# Mutating a nanobody against an Acetobacteraceae OmpA-like protein

The starting design was a 119-residue nanobody set against an OmpA-like domain-containing protein from Acetobacteraceae, possibly a single domain of it. All structures and changes in binding were computed, and none was checked by experiment. Numbering runs sequentially along each chain, without an antibody scheme.

Target sequence: MLKRGFGLSVLILSFATIAVAQEPVPSGKQITRACAGDVDRFCPGVAPGGGRLKACMKKHMSQLSASCFDTLMSALSVLYTLKSDMLFPPGGWQLSDAGKAAIAGIARKLAPTQEHMLYVSGFTDSTPIGPELAAQGIPSNVVLSQRRADEVMHFLISQGVRPNLIAAKGFGDADPIASNATPEGRAENRRVELSLHPL

Starting nanobody: QVQLVESGGGLVQAGGSLRLSCAASGSTFSSDIMGWYRQAPGKQRELVATINSEGTTNYADSVKGRFTISRDNAKNTVYLQMNSLKPEDTAVYYCRHFLIRPRGFRSYWGQGTQVTVSS

Structure prediction before any mutation:
């Protein structure tokens, strides 16, 4: 807590905003160190690789030690969520200027030290595809979201992300993060997510 | 859409107690896991405690036996009872609500509440 008389008291709000900014992604060594005991307890004999150990550990998230839990939350969390309304025109998949700027900023943070696959996941709200989009070769939300995820992936590659360490997939209206019953909830569901693991 | 409001921080003498609260509002989804983090000056933010929707808890080693996390699912509110406070517990305490989805985990942060433990 800052004392009276610091000019930085006004800037505390700015520093608090900065302090809530992006957390680093844990390394494999950090995960191994934090979770070794939990792996022995809950996932004995599960071979690493193929996502098997991750899947087992995810099943036991609420039972993990605090250190392991926090480390896995950081490793398994979505790194960035980008609202589709900012990225694309309605029903479209071409990136806006604002979308390009946001994605370029992300690429500058991720590309220089990238060691793991980056997954670009597209999602929609539950609104069905209309006849105009269907006539353009977009018959479903899965296809629309795939086109959007591909566009984000291609732009990330153009900004320095390695092509062999990135994949894109559309999930349509799967996995809503808010209610599709309200316009606000639907806006939250219309999104592209970036993560370092397939889920 | 989830807005998290923390309260209960303040100044307390070593050996004293405080109770923090964090209420979620504007949510259309219940949190699967609720938790508290803290950040001391010049240090990285660290996990303090978590509780899932069924009441299963986990604690950082540094607070086990002194801190108790609890939740009221009807109010979508999480609490942290902090007893036997030490000067090293001085930090900004942040509430965090987690949404566990098949395609990725999401979380929401509160703005933080200051806890200061004087010797």
């Amino acid at each position: 807590m800052l004392k009276r008389g610091f000019g930085l008291s006004v800037l505390i709000l700015s520093f608090a905003t900065i302090a809530v900014a992006q957390e680093p992604v844990p390394s494999g060594k950090q995960i191994t160190r934090a979770c070794a005991g939990d792996v022995d307890r809950f996932c004995p004999g599960v071979a690493p690789g193929g996502g098997r150990l991750k899947a087992c550990m995810k099943k036991h998230m609420s039972q993990l030690s605090a250190s392991c839990f926090d480390t896995l939350m950081s490793a398994l969390s979505v790194l960035y969520t980008l609202k589709s309304d900012m990225l694309f025109p309605p029903g479209g998949w071409q990136l806006s200027d604002a979308g390009k700027a946001a994605i370029a900023g992300i690429a500058r943070k991720l590309a220089p030290t990238q060691e793991h696959m980056l997954y670009v996941s597209g999602f929609t709200d539950s609104t069905p595809i209309g006849p105009e989009l269907a006539a353009q070769g977009i018959p479903s939300n899965v296809v629309l979201s795939q086109r959007r995820a591909d566009e984000v992936m291609h732009f990330l590659i153009s900004q320095g992300v390695r092509p062999n360490l990135i994949a894109a997939k559309g999930f349509g209206d799967a996995d809503p993060i808010a209610s599709n019953a309200t316009p606000e909830g639907r806006a939250e569901n219309r999104r592209v997510e970036l993560s370092l693991h397939p889920l | 859409q989830v807005q998290l409001v923390e309260s209960g921080g303040g100044l307390v003498q070593a050996g004293g107690s405080l109770r923090l609260s964090c209420a979620a509002s504007g949510s259309t989804f219940s949190s699967d896991i609720m938790g508290w983090y803290r950040q001391a000056p010049g240090k990285q933010r660290e996990l303090v405690a978590t509780i899932n929707s069924e009441g299963t808890t986990n604690y950082a080693d540094s607070v086990k036996g002194r801190f108790t996390i609890s939740r009221d699912n009807a109010k979508n509110t999480v609490y942290l009872q902090m007893n036997s406070l030490k000067p090293e517990d001085t930090a900004v305490y942040y509430c965090r609500h987690f949404l566990i989805r098949p395609r990725g985990f999401r979380s929401y942060w509160g703005q933080g509440t200051q806890v200061t433990v004087s010797s």

The nanobody spanned two surfaces. On a helical patch, its I33, L47, T50 and F98 surrounded target F69, while framework Y37 hydrogen-bonded to target D70. CDR3 reached toward the target's strands and loops, with R103 against F123 and F171, F105 pairing its backbone with V78, and R106 forming a salt bridge to E193.

## G104A

G104A, in CDR3, weakened predicted binding. The glycine had only grazed target V78 and L199, and the variant could not be placed reliably. The loop may need glycine's small size or backbone freedom here.

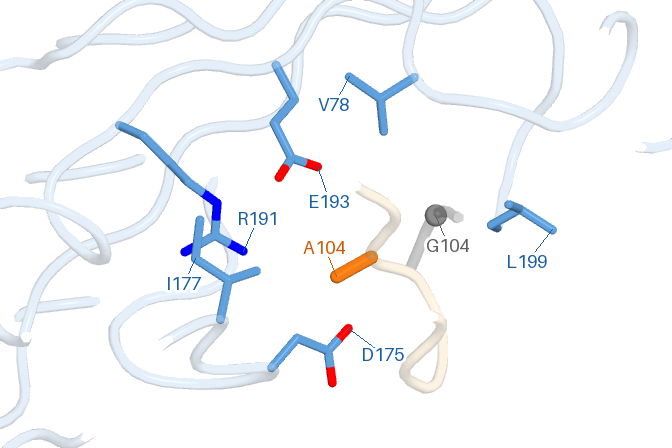
G104A laid onto the earlier design's pose near target V78, E193 and L199, with the old side chain gray, the new one orange and target residues blue. Here and below, any dashes link polar atoms that lie close in one sampled model; only those that persist from model to model count as bonds in the text.

## F98I

With F98I, predicted binding was reduced. The CDR3 phenylalanine had rested against target F69 and M73, and no dependable pose emerged with isoleucine. A branched aliphatic group may be a poor substitute for a flat ring on this patch.

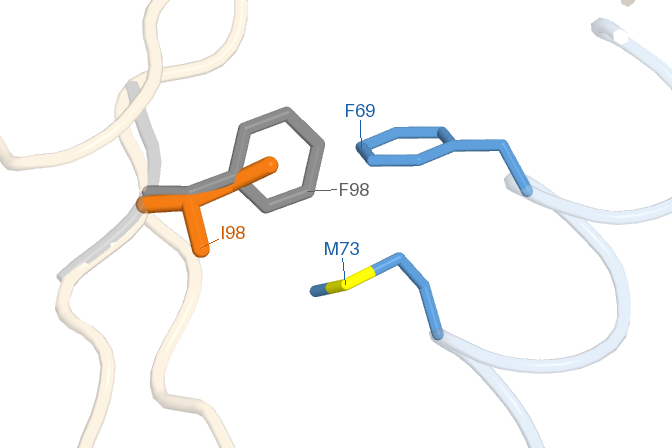
F98I beside target F69 and M73.

## R96K

R96K left predicted binding essentially unchanged. Arginine at the base of CDR3 had brushed target D70, and lysine brushed E23 instead. Both kept a positive charge near acidic residues without engaging them firmly.

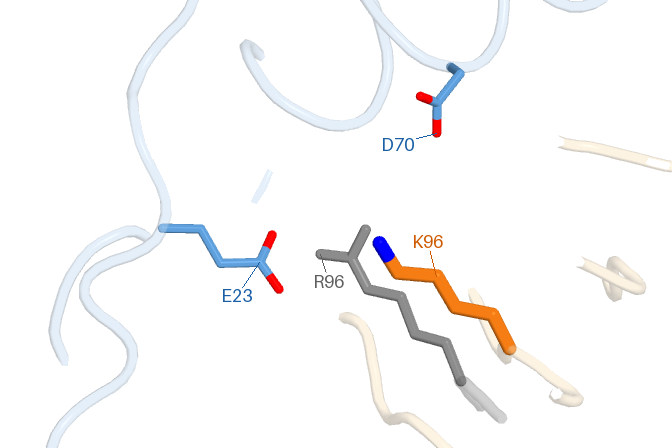
R96K with target E23 and D70.

## T50S

T50S was predicted to destabilize the complex. The CDR2 threonine had leaned on target F69, and the serine variant had no trustworthy pose. Serine lacks threonine's methyl group, which probably helped cover the ring.

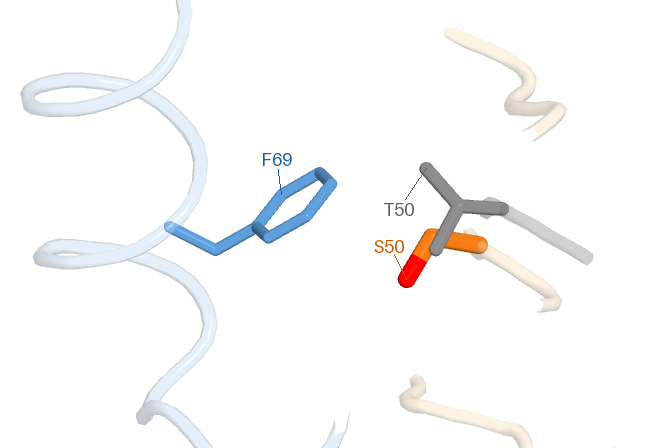
T50S next to target F69.

## P102S

Predicted binding was about the same with P102S. Proline and serine both made only glancing contact with target K58 and D175, suggesting that CDR3 did not depend on proline's rigidity here.

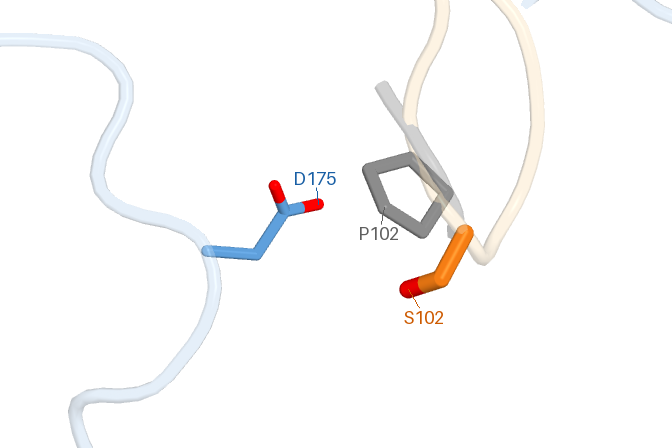
P102S near target D175.

## R106V

R106V made no real difference to predicted binding. This CDR3 arginine had a hydrogen bond to target T81 and a salt bridge to E193, whereas valine merely skimmed V78, I177 and E193. The arginine had also sat near the positive target R191, so relief of repulsion may have offset the lost bonds.

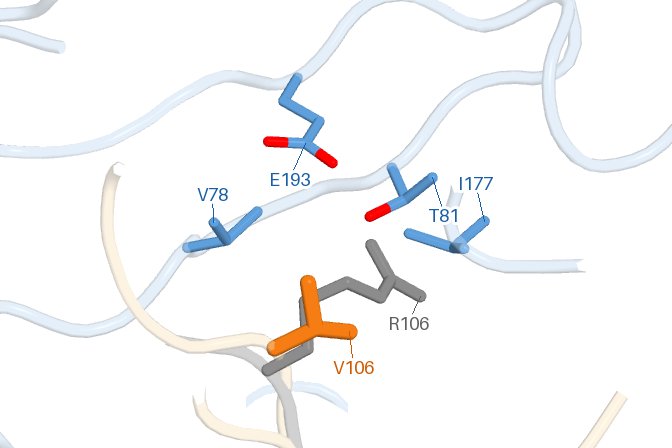
R106V among target V78, T81, I177 and E193.

## P102L

P102L improved predicted binding. Where proline had hardly reached the target, leucine lay against F171 and D175, and its backbone hydrogen-bonded to D175. A longer nonpolar side chain plausibly used surface that proline and serine left uncovered. Leucine also has the backbone NH that proline lacks, but so did serine, with no gain. This variant became the best design so far.

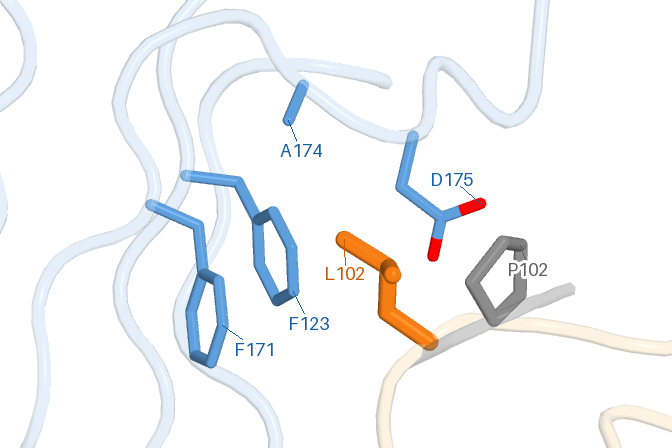
P102L with target F123, F171, A174 and D175.

## N58S+L99K

Predicted binding was weaker with N58S+L99K. In CDR2, serine retained asparagine's hydrogen bond to the backbone of target L64, and CDR3 position 99 had no persistent target contact with either residue. Binder R106 lost its contact with target I177. These changes explained little, and neither mutation could be blamed individually.

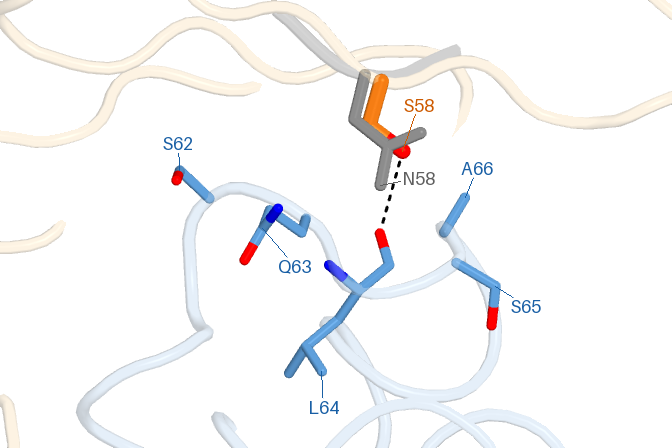
N58S alongside target S62, L64 and A66.

## S107R

S107R was predicted to stabilize the complex. The CDR3 serine had made no lasting target contact, but arginine formed a salt bridge with E23 and lay along S77, hydrogen-bonding to it. That reach and charge apparently outweighed the loss of binder N52's hydrogen bond to target S62. The mutation was carried forward with P102L.

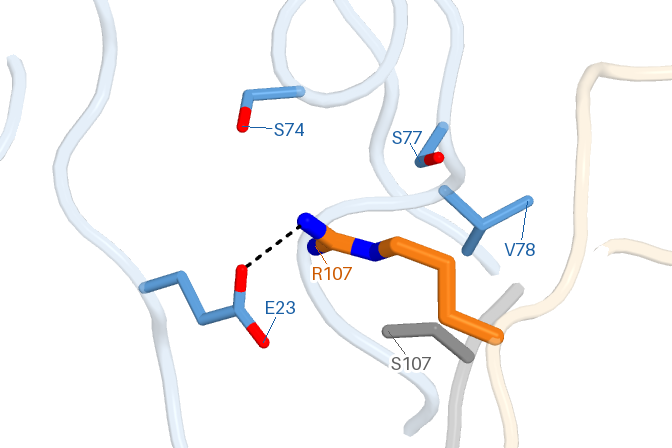
S107R with target E23, S74, S77 and V78.

## G104W

G104W sharply reduced predicted binding. Glycine had lightly touched target L76, V78 and L199, while tryptophan spread over S77, Y119, S195, H197 and P198 and hydrogen-bonded to the H197 backbone. Binder Q1 and R106 gained interactions too, but L102 lost its hydrogen bond to target D175 and R103 let go of S121. The ring seemed to gain its contacts by displacing its neighbors.

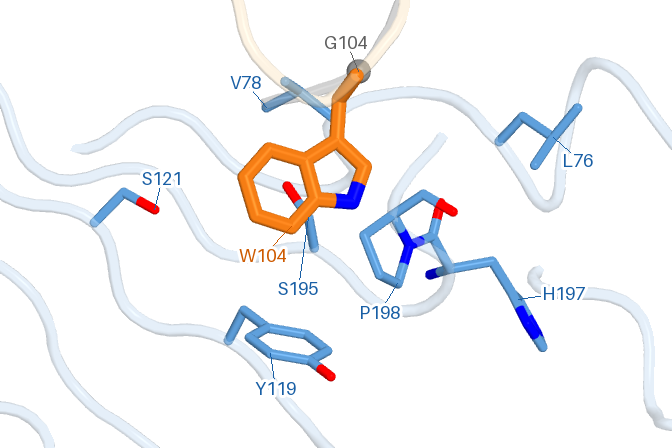
G104W among target Y119, S195, H197 and P198.

## T50Q+G104L

T50Q+G104L made predicted binding much weaker. Threonine's contact with target F69 and glycine's close approach to L76, V78 and L199 gave way to a complex that could not be modelled with confidence. Both positions had already resisted other substitutions, so either mutation could have been responsible.

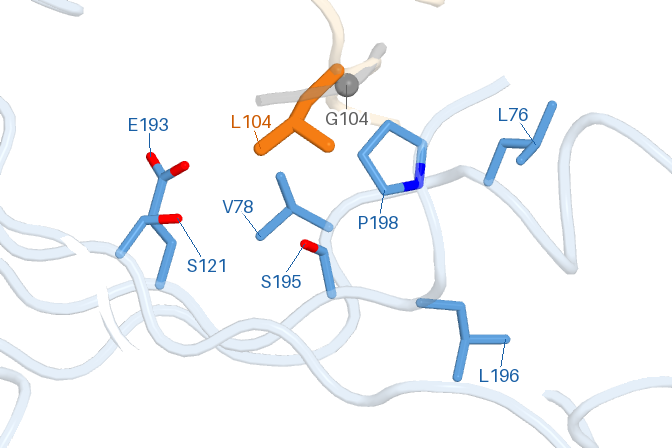
G104L near target L76, V78, S195 and P198.

## G104M

G104M was predicted to destabilize the complex substantially. Methionine pressed against target L76, V78, S195 and H197, far more contact than glycine had made. Despite gains at binder L102 and F105, R103 lost its contacts with target S121 and F123 and its backbone hydrogen bond to S195. Even a flexible side chain appeared to disturb the loop.

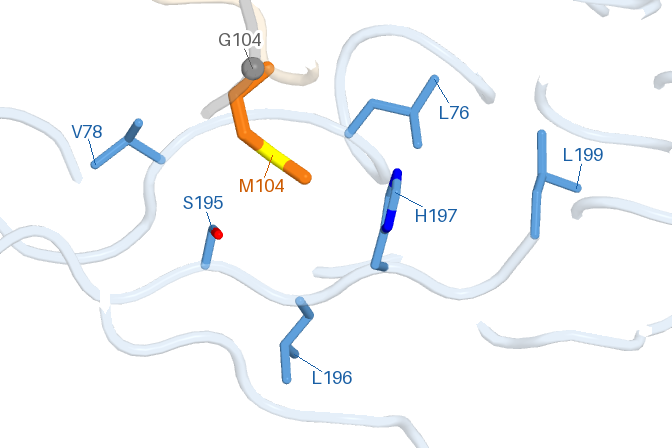
G104M with target L76, V78, S195 and H197.

## R107K

Predicted binding fell with R107K. Lysine preserved the salt bridge to target E23 and the contact with S77, but not the hydrogen bond to S77. Binder R103 also lost its backbone bond to target S195. Charge alone seemed insufficient, perhaps because arginine's guanidinium can serve several partners at once.

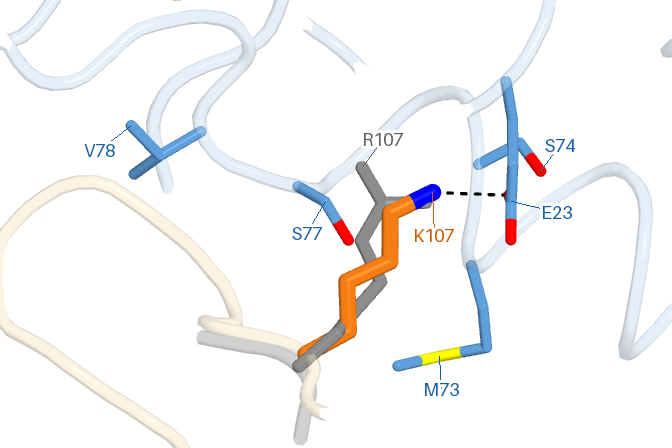
R107K near target E23 and S77.

## F98I with P102L+S107R in place

On this background, F98I greatly weakened predicted binding. Isoleucine still met target F69 and M73, as phenylalanine had, but the pose shifted. Binder R103 moved from target S121, F123 and P198 toward Y119 and H197, and binder R101 came close to the like-charged R191. The aromatic ring may help set the position of the whole loop.

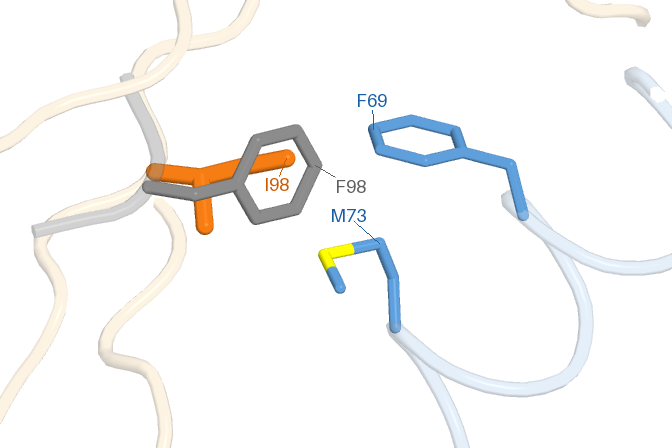
F98I against target F69 and M73.

## R103A

R103A reduced predicted binding. Arginine had hydrogen-bonded to target S121 and stretched across F123, F171 and P198. Alanine kept the backbone bond to S195 and touched F123 and E193, but could not span that surface. A new backbone bond between binder L102 and target L199 evidently did not compensate.

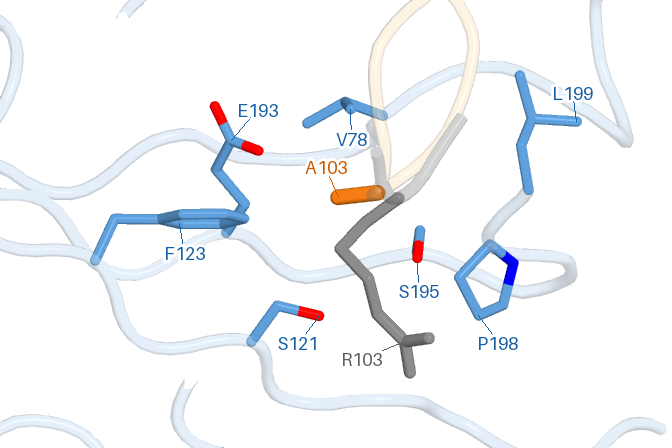
R103A with target S121, F123, E193, S195 and P198.

## I33Y+N58L

Predicted binding was stronger with I33Y+N58L. In CDR1, tyrosine extended isoleucine's contact with target F69 to M61 and M73. In CDR2, leucine gave up asparagine's hydrogen bond to the L64 backbone and settled against S62, A66 and F69. Binder N52 regained its bond to target S62, while R103 lost some contact with S121. Fuller coverage of the hydrophobic helical patch was a likely cause, though neither mutation was tested alone. Both were kept.

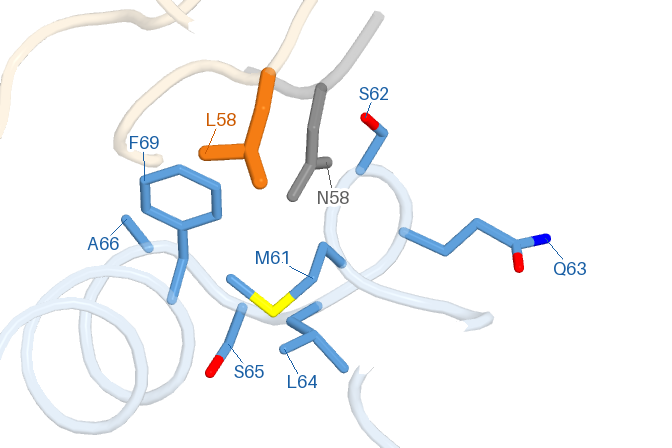
N58L beside target S62, L64, A66 and F69.

## F98Y

F98Y improved predicted binding and was added to the best design so far. Phenylalanine and tyrosine both rested on target M73, and the hydroxyl showed no new hydrogen bond. Unlike isoleucine, tyrosine preserved the ring, but the contacts did not explain the gain.

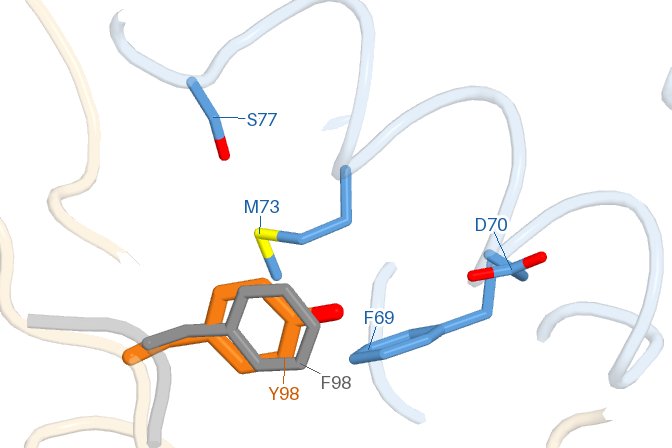
F98Y with target F69, D70, M73 and S77.

## L58F

With L58F, predicted binding was far weaker. Leucine had fitted against target S62, L64, A66 and F69, whereas the phenylalanine variant yielded no reliable placement. The larger, rigid ring was perhaps too bulky for that space.

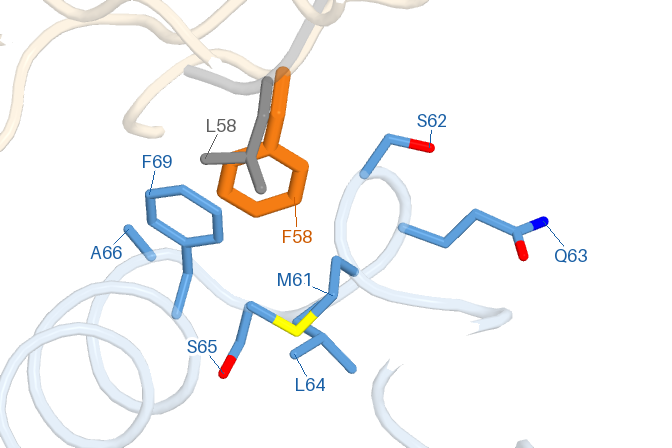
L58F near target S62, L64, A66 and F69.

## What the predictions favor for this target

The best design overall carried I33Y+N58L+F98Y+P102L+S107R. Its predicted binding was much stronger than that of the starting design, and its interface was modelled with confidence.

Final nanobody: QVQLVESGGGLVQAGGSLRLSCAASGSTFSSDYMGWYRQAPGKQRELVATINSEGTTLYADSVKGRFTISRDNAKNTVYLQMNSLKPEDTAVYYCRHYLIRLRGFRRYWGQGTQVTVSS

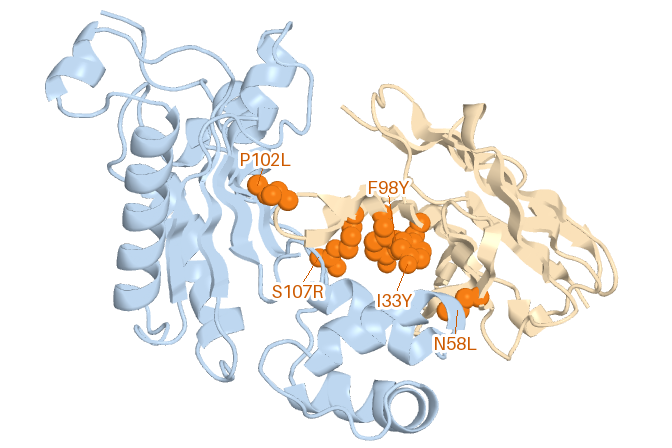
The whole final complex, with the target pale blue, the binder pale orange and side chains that differ from the start as orange spheres.

On the helical patch around target A66, F69 and M73, the predictions favored close-fitting nonpolar and aromatic groups. That meant a ring at binder position 98, preferably tyrosine, threonine at 50, and Y33 with L58, whose benefit was seen only as a pair. Binder Y37 and N52, never varied, supplied hydrogen bonds to target D70 and S62.

Along the strands and loops, they favored leucine at binder position 102 against target F171 and D175, arginine at 103 across F123 and F171, and arginine at 107 bridging E23 and S77. Binder F105, also untested, paired its backbone with target L76 and V78. Positions 96 and 106 tolerated lysine and valine, respectively, in the starting design.

Above all, the predictions favored keeping glycine at binder position 104, where even side chains that added contacts did harm. They also argued against isoleucine at 98, phenylalanine at 58, serine at 50, alanine at 103 and lysine in place of arginine at 107.